Designing a nanobody against a bacterial DUF6504 domain-containing protein

The target, a bacterial DUF6504 domain-containing protein: MDYEKIDVVCHSGYRANERPVAFVHQGRGWEVREIIDRWCEGSLDSTRPEINYFKVRTQEGRVFLLRYLSLFDAWSVHVP

The starting nanobody, numbered sequentially along its chain: QVQLQESGGGLVQAGGSLRLSCVASGRLSSNSLNVWFRQAPGKERKFVAAISSRATFYAESVKGRFTISRDNAKNTVHLQMNSLKPEDTAVYYCHSYDKGTRRDYWGKGTQVTVSS

Backbone model:
């Protein structure tokens, strides 16, 4: 299950708790139309780093799963 | 601390062009993400264009008409706006995110008004 690093534009800036509005993947920009789902993984006892997931639909109708790893300040997209 | 200052806004007739500039007063990392947003009166702020070290990308409403670019030597990001339409009327905001410091920087905005 692979993720590729991407650049993400967020509504209020480049932060995990803000909704993504655009991203660049494989040399192509995608504009987010809506966030279908979002959730967080991580332990409240701090044994695992916090990961924020965003399932998004683009203006073209494509669905992508994005994640933000707060420990690394990094966005990635799931590659099937 | 980085401060951003937009310039180049103004009044222009439909079909005209404007070139916006955003100058940073401090060093911006080559890894920073630089974005233009715009906000029309009474509406949400909306994404216009972005540039990173890897690529550029644009909102659908401006593709083919607007071009974002960056001049690292001058710490400046530009937005070339061609074939302007009245619906492009808005305050345009420059934004920069520095991954090294995890800080967001915003300019105060520059007004663009497109008359028919």
């Amino acid at each position: 299950m692979d993720y590729e690093k991407i650049d993400v534009v967020c509504h209020s800036g480049y932060r995990a708790n803000e909704r993504p509005v655009a991203f660049v993947h494989q040399g192509r920009g995608w504009e987010v139309r809506e966030i279908i789902d979002r959730w967080c993984e991580g332990s409240l006892d701090s044994t695992r780093p916090e990961i924020n997931y965003f399932k998004v639909r683009t203006q073209e109708g494509r669905v992508f799963l994005l994640r933000y790893l707060s420990l690394f300040d990094a966005w990635s997209v799931h590659v099937p | 601390q980085v401060q951003l200052q937009e310039s180049g806004g103004g009044l222009v007739q439909a079909g005209g062009s404007l070139r916006l500039s955003c100058v940073a007063s401090g060093r911006l990392s080559s890894n920073s993400l630089n974005v233009w947003f715009r906000q029309a009166p009474g509406k949400e702020r909306k994404f216009v264009a972005a540039i990173s070290s890897r690529a550029t990308f644009y909102a659908e409403s401006v593709k083919g008409r607007f071009t974002i670019s960056r001049d690292n030597a001058k710490n400046t990001v530009h937005l070339q706006m061609n074939s302007l339409k009245p619906e492009d009327t808005a305050v345009y905001y420059c934004h920069s995110y520095d991954k090294g410091t995890r800080r967001d920087y915003w300019g105060k905005g520059t007004q663009v008004t497109v008359s028919s």

Every structure and outcome here is a computed prediction, untested by experiment.

Is binding tighter or looser after R102G? In the binder's CDR3, R102 forms a salt bridge with target D73 and hydrogen bonds to the backbone of target S70 and L71, while its own backbone bonds to target R15.

Result: Looser, by prediction, so the starting design remains the running best. The variant has no reliable pose. Glycine has no side chain, so it probably leaves that backbone out of reach.

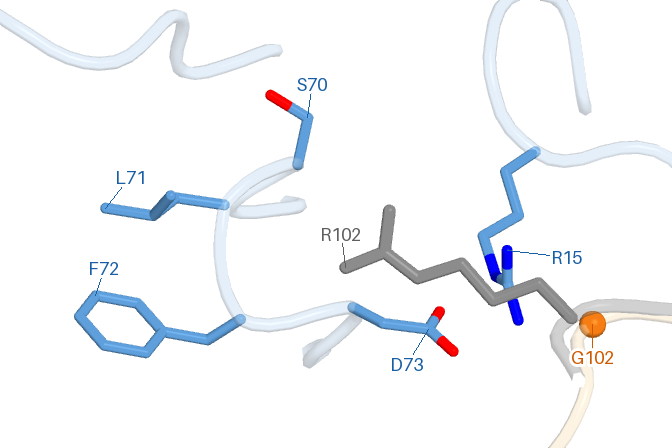
Binder R102G near target S70, L71 and D73, with the old side chain gray, the new residue orange and target residues blue. Dashes in these pictures mark polar contacts in a single prediction; the description keeps to bonds found in a majority of the models.

Should we worry that L33D/A59Y/R103Y might wreck binding? Binder L33, in CDR1, rests against target V9. A59 in CDR2 and R103 in CDR3 only graze target E31 and R15, respectively.

Result: Yes, binding is predicted to worsen greatly, and the mutations are dropped. No convincing pose emerges. An aspartate beside the target's nonpolar V9 and acidic D7 is a plausible culprit, but the three changes cannot be separated.

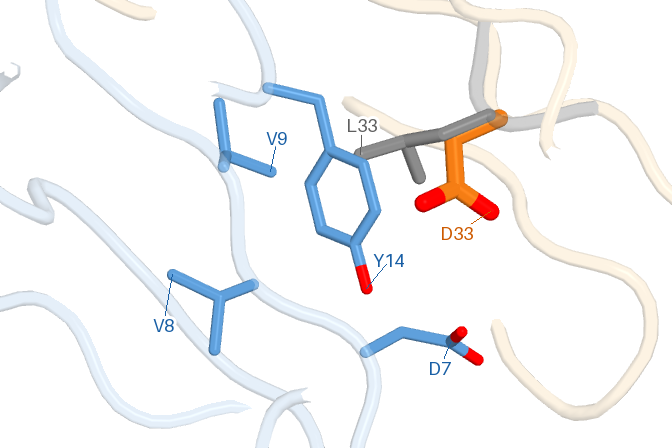
Binder L33D near target D7 and V9, with the variant laid onto the earlier design's pose.

Does L33I/F57V/Y97R damage binding? Binder L33 touches target V9, and F57, in CDR2, covers target V9, A22, F23, V24 and G29. Y97, in CDR3, lies against target Y14 and D73 and hydrogen bonds to the latter.

Result: It doesn't; predicted binding improves greatly, and this becomes the running best. I33 now meets target D7, V57 sits on target A22, V24, G29 and W30, and R97 forms a salt bridge with target D73. Elsewhere, binder R45 gains a backbone hydrogen bond to target H11, binder F47 and A55 reach target E31 and G27, and binder K99 no longer crowds the like charge of target K5. The nanobody may be settling more snugly against the target's strands, though no single mutation can take the credit.

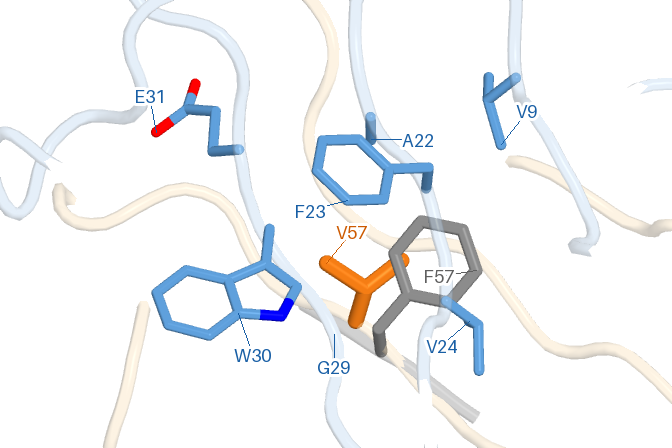
Binder F57V among target V9, A22, F23, V24, G29 and W30.

Is the V57Y variant a stronger or weaker binder than the running best? Binder V57 occupies the largely nonpolar patch of target A22, V24, G29 and W30.

Result: Much weaker in the prediction, with no dependable pose, so valine stays. Phenylalanine did fit here in the starting design, so tyrosine's hydroxyl may be unwelcome, or the revised interface may no longer have room for a ring.

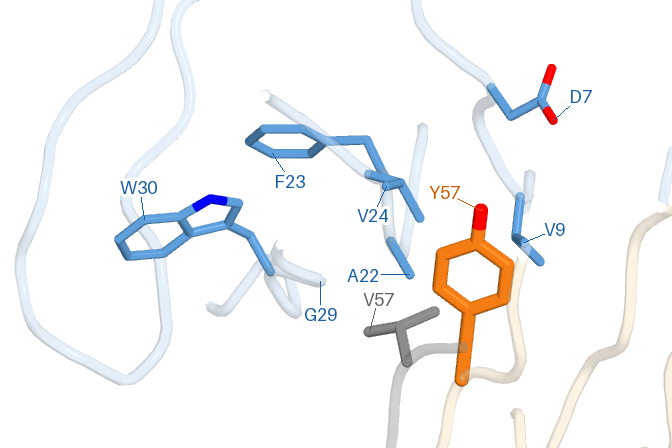
Binder V57Y near target A22, V24, G29 and W30.

Would R102K disrupt binding? In the running best, binder R102 leans on target D73 and hydrogen bonds to the backbone of target L71.

Result: Yes, predicted binding is disrupted, and arginine is kept. Lysine still touches D73 but makes no bond to L71. Further away, binder S52 stops packing against target D7, and binder R54 loses its hydrogen bond to the backbone of target K5. Positive charge alone seems insufficient; arginine's reach and broad, hydrogen-donating tip probably matter.

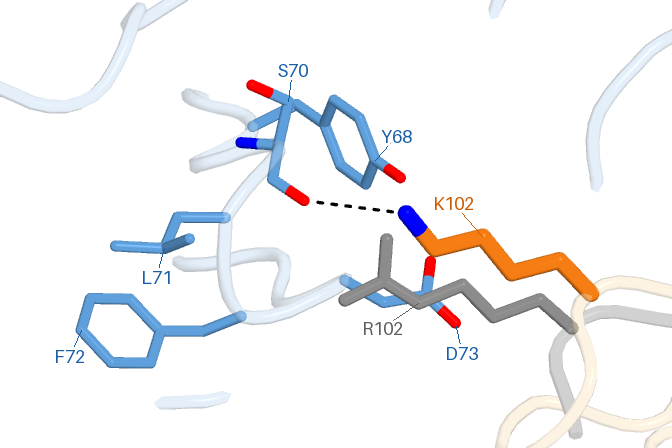
Binder R102K beside target S70, L71 and D73.

Is H95Y favourable or unfavourable for binding? Binder H95, in CDR3, has no lasting contact with the target.

Result: Unfavourable, as computed, so histidine stays. Tyrosine reaches target G13 and hydrogen bonds to the backbone of target Y14, while binder F37 meets target V9. However, binder S52 and R54 lose the same contacts as with R102K. Perhaps the larger ring tilts the nanobody, adding contacts at the expense of CDR2.

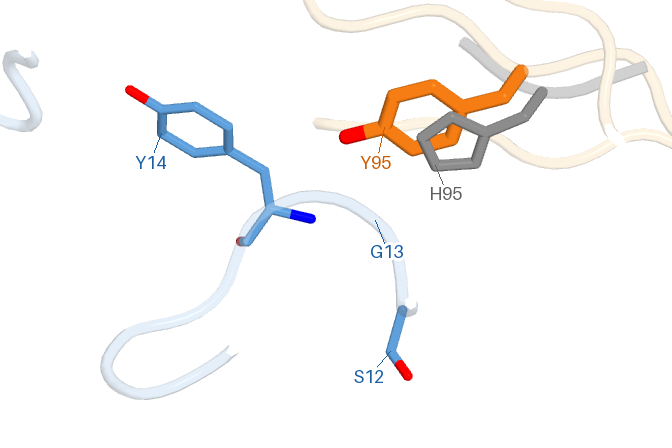
Binder H95Y near target S12, G13 and Y14.

Does V57K make binding tighter or looser? Binder V57 is nestled against target A22, V24, G29 and W30.

Result: Far looser, the prediction says, and valine stays. No pose can be trusted for this variant. Burying a charge is costly, which probably makes a long, charged lysine a poor match for this nonpolar patch.

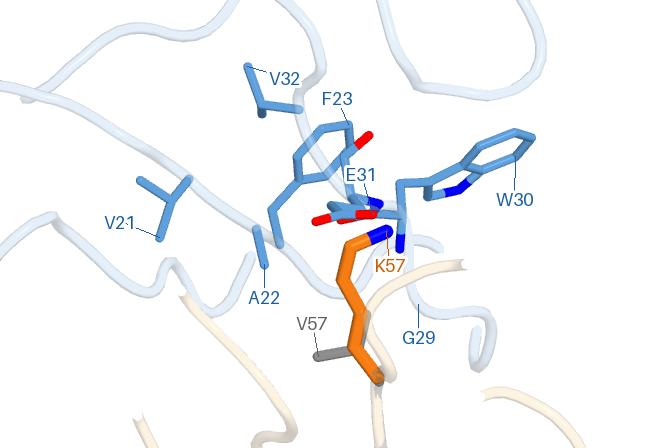
Binder V57K near target A22, G29 and W30, with the variant laid onto the earlier design's pose.

Is there reason to fear that S52T might spoil binding? Binder S52, in CDR2, both touches and hydrogen bonds to target D7.

Result: No, it is expected to enhance binding, and T52 joins the running best. Threonine makes the same contacts, so these do not explain the gain. Its extra methyl may fill space or steady the hydroxyl.

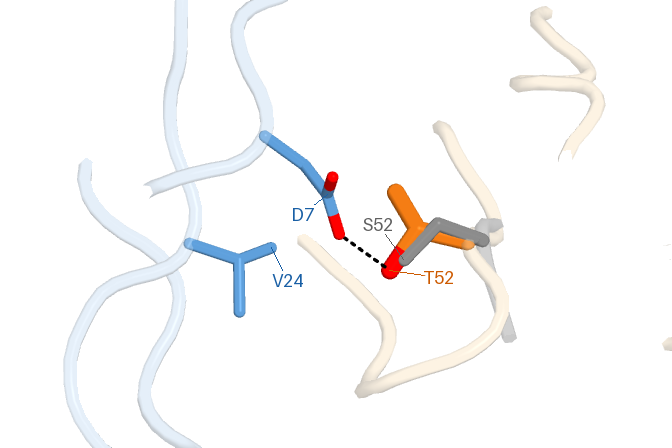
Binder S52T beside target D7 and V24.

Does A55G harm binding? Binder A55, in CDR2, lies against target V24 and G27.

Result: It doesn't; modelled binding improves, and G55 is carried forward. Glycine merely brushes V24, but its neighbour R54 now packs along target K5, I6 and D7. Removing the methyl may let the loop bend or approach more closely, giving the arginine a better seat.

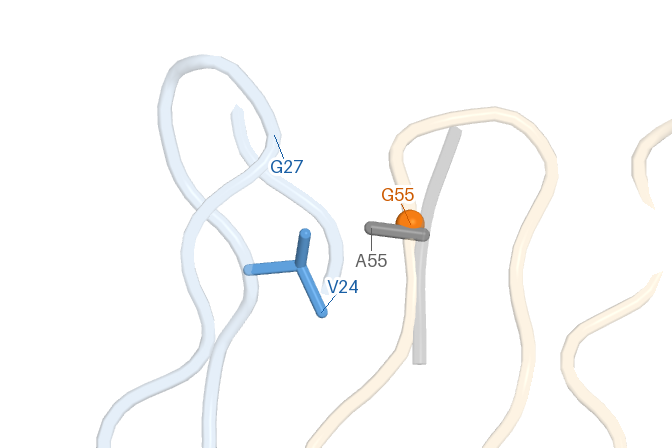
Binder A55G near target V24 and G27.

Is the R102W variant predicted to be a stronger or weaker binder than the running best? Binder R102 contacts target D73 and hydrogen bonds to the backbone of target S70 and L71.

Result: Neither; it is predicted to be about on par, so arginine stays. Tryptophan lies against target Y14, F72 and D73, hydrogen bonds to the backbone of target S70, and bonds to D73 through its own backbone. Binder F37, K99 and G100 also pick up contacts with target V9, D7 and D73, respectively. Considering glycine and lysine too, this position seems to need a large, flat group that donates a hydrogen bond, with charge optional.

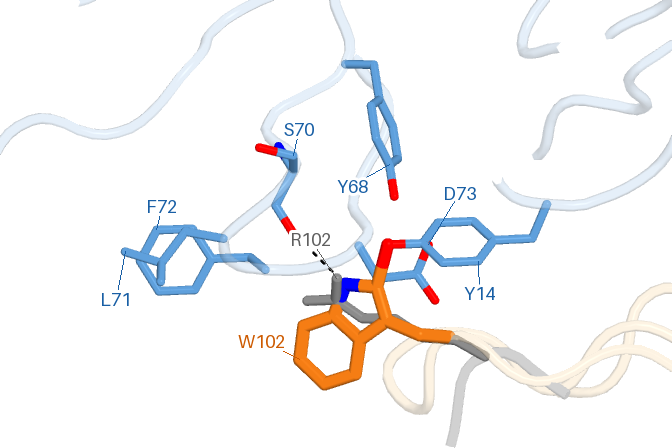
Binder R102W among target Y14, S70, F72 and D73.

Would K99R upset binding? Binder K99, in CDR3, now forms a salt bridge with target D7.

Result: No, predicted binding looks undisturbed, and lysine is retained. Arginine makes the same salt bridge, suggesting that either positive side chain serves.

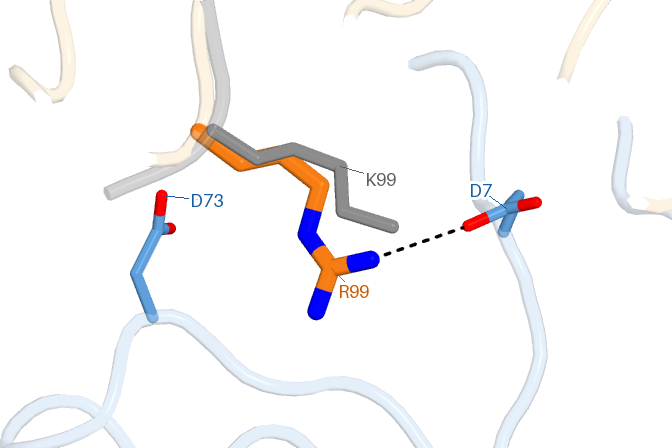
Binder K99R near target D7 and D73.

Does Y58F count as favourable or unfavourable? Binder Y58, in CDR2, makes only glancing contact with target E31.

Result: Neither; it looks neutral in the prediction, and tyrosine stays. Phenylalanine is just as peripheral, so the hydroxyl probably contributes little.

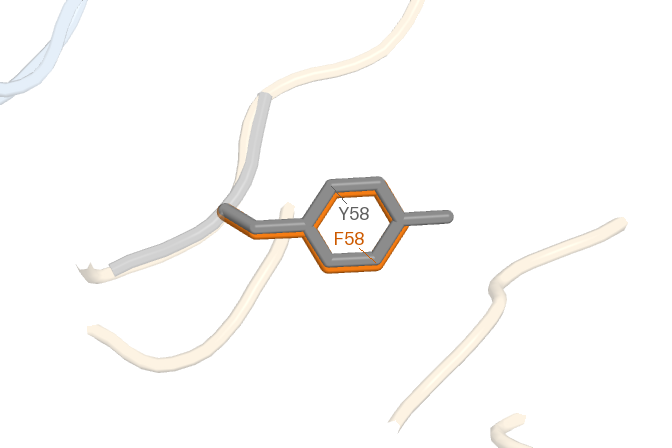
Binder Y58F, with no target residue close enough to be drawn.

Tighter or looser binding after G100S? Binder G100, in CDR3, only skims target D73.

Result: Neither, really, as modelled, so glycine stays. Serine finds no steady partner on the target, which likely explains the indifference.

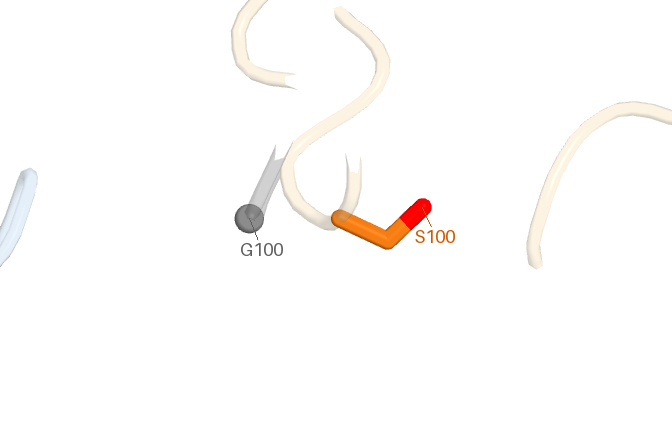
Binder G100S, with no target residue close enough to be drawn.

Should we worry about G55H? Binder G55 sits just at the edge of target V24.

Result: Yes, binding is predicted to worsen, and glycine is kept. Histidine packs against target V24 and G27, as alanine did, but binder T52 loses its hydrogen bond to target D7, and binder R54 comes away from target K5 and I6. A side chain here appears to prop CDR2 away from more valuable contacts.

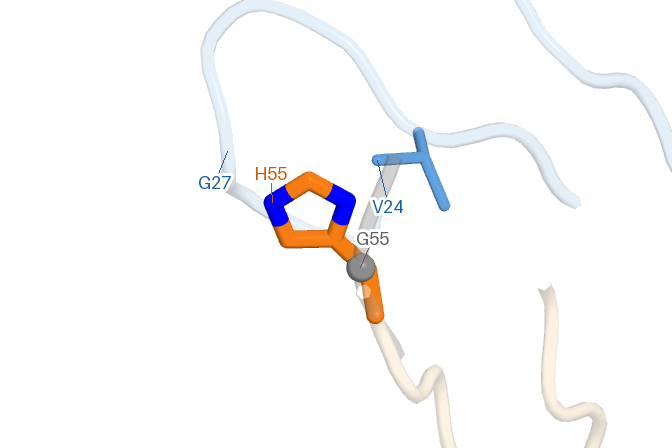
Binder G55H beside target V24 and G27.

Does R97V damage binding? Binder R97 holds a salt bridge with target D73.

Result: It doesn't; computed binding is stable, and the running best is unchanged. Valine makes no persistent target contact, while binder F37 gains one with target H11. The salt bridge looks dispensable, which cautions against crediting Y97R for the earlier large gain.

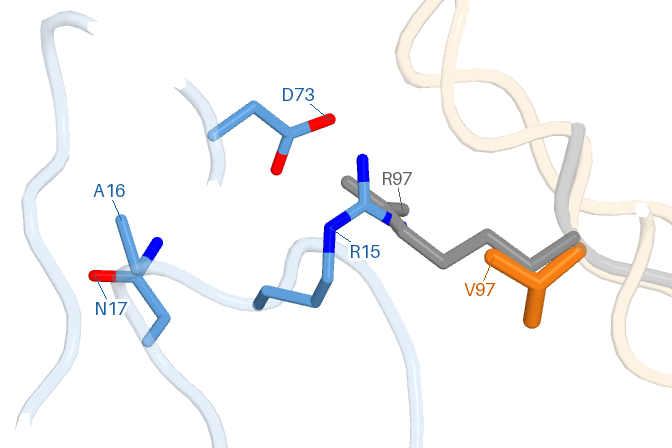
Binder R97V near target R15, A16, N17 and D73.

Is the G100A variant stronger or weaker than the running best? Binder G100 has just its faint contact with target D73.

Result: Neither, with predicted binding about level, so glycine remains. Alanine does not engage the target steadily, although binder E44 now touches target H11. As with serine, a small side chain here seems to matter little.

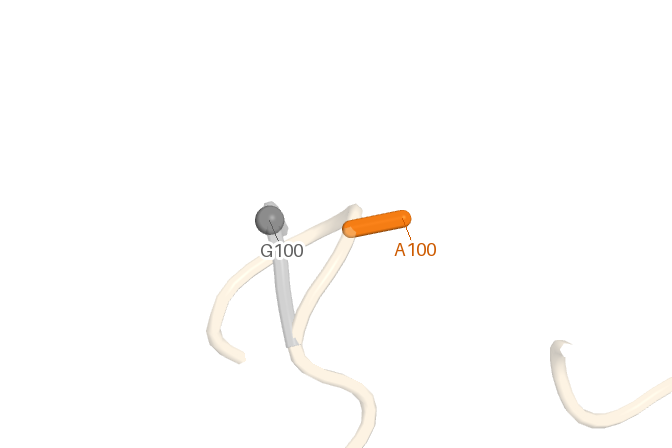
Binder G100A, with no target residue close enough to be drawn.

The best design overall carries L33I/S52T/A55G/F57V/Y97R. It is predicted to bind far better than the starting nanobody, with a confidently modelled interface.

Its sequence: QVQLQESGGGLVQAGGSLRLSCVASGRLSSNSINVWFRQAPGKERKFVAAITSRGTVYAESVKGRFTISRDNAKNTVHLQMNSLKPEDTAVYYCHSRDKGTRRDYWGKGTQVTVSS

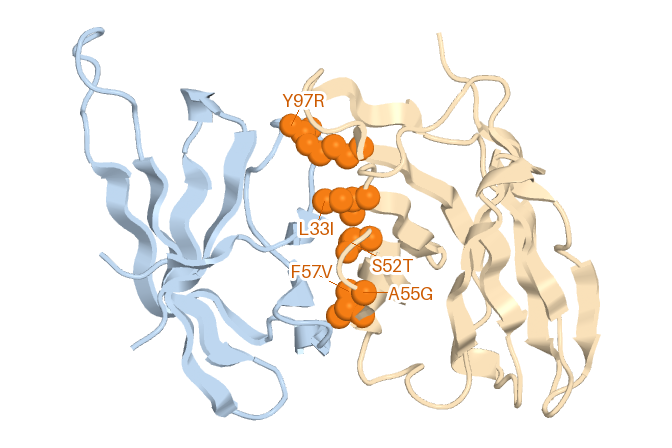
The whole final complex, with the target pale blue, the binder pale orange and side chains that differ from the start as orange spheres.

What, then, does this target want from a binder? The predictions favour nonpolar cover for its strands: binder V35 and F47 over target V9, F47 also over target V21 and A22, and a compact valine at binder 57 against target A22, V24, G29 and W30. Around target D7 they favour threonine at binder 52, positive side chains at 54 and 99, and glycine at 55, apparently so that R54 can lie close. Binder I33 also packs there, though it was never tested alone, and V35, F47 and R54 were never varied. Near target S70 and D73, binder 102 does best with a large hydrogen-bond donor, arginine or tryptophan.

Binder positions 58, 97 and 100 tolerate the changes tried. The predictions argue against tyrosine or lysine at 57, glycine or lysine at 102, a side chain at 55, tyrosine at 95, and the combination L33D/A59Y/R103Y. Above all, they discourage adding contacts that loosen CDR2's hold on the target's K5 to D7 stretch.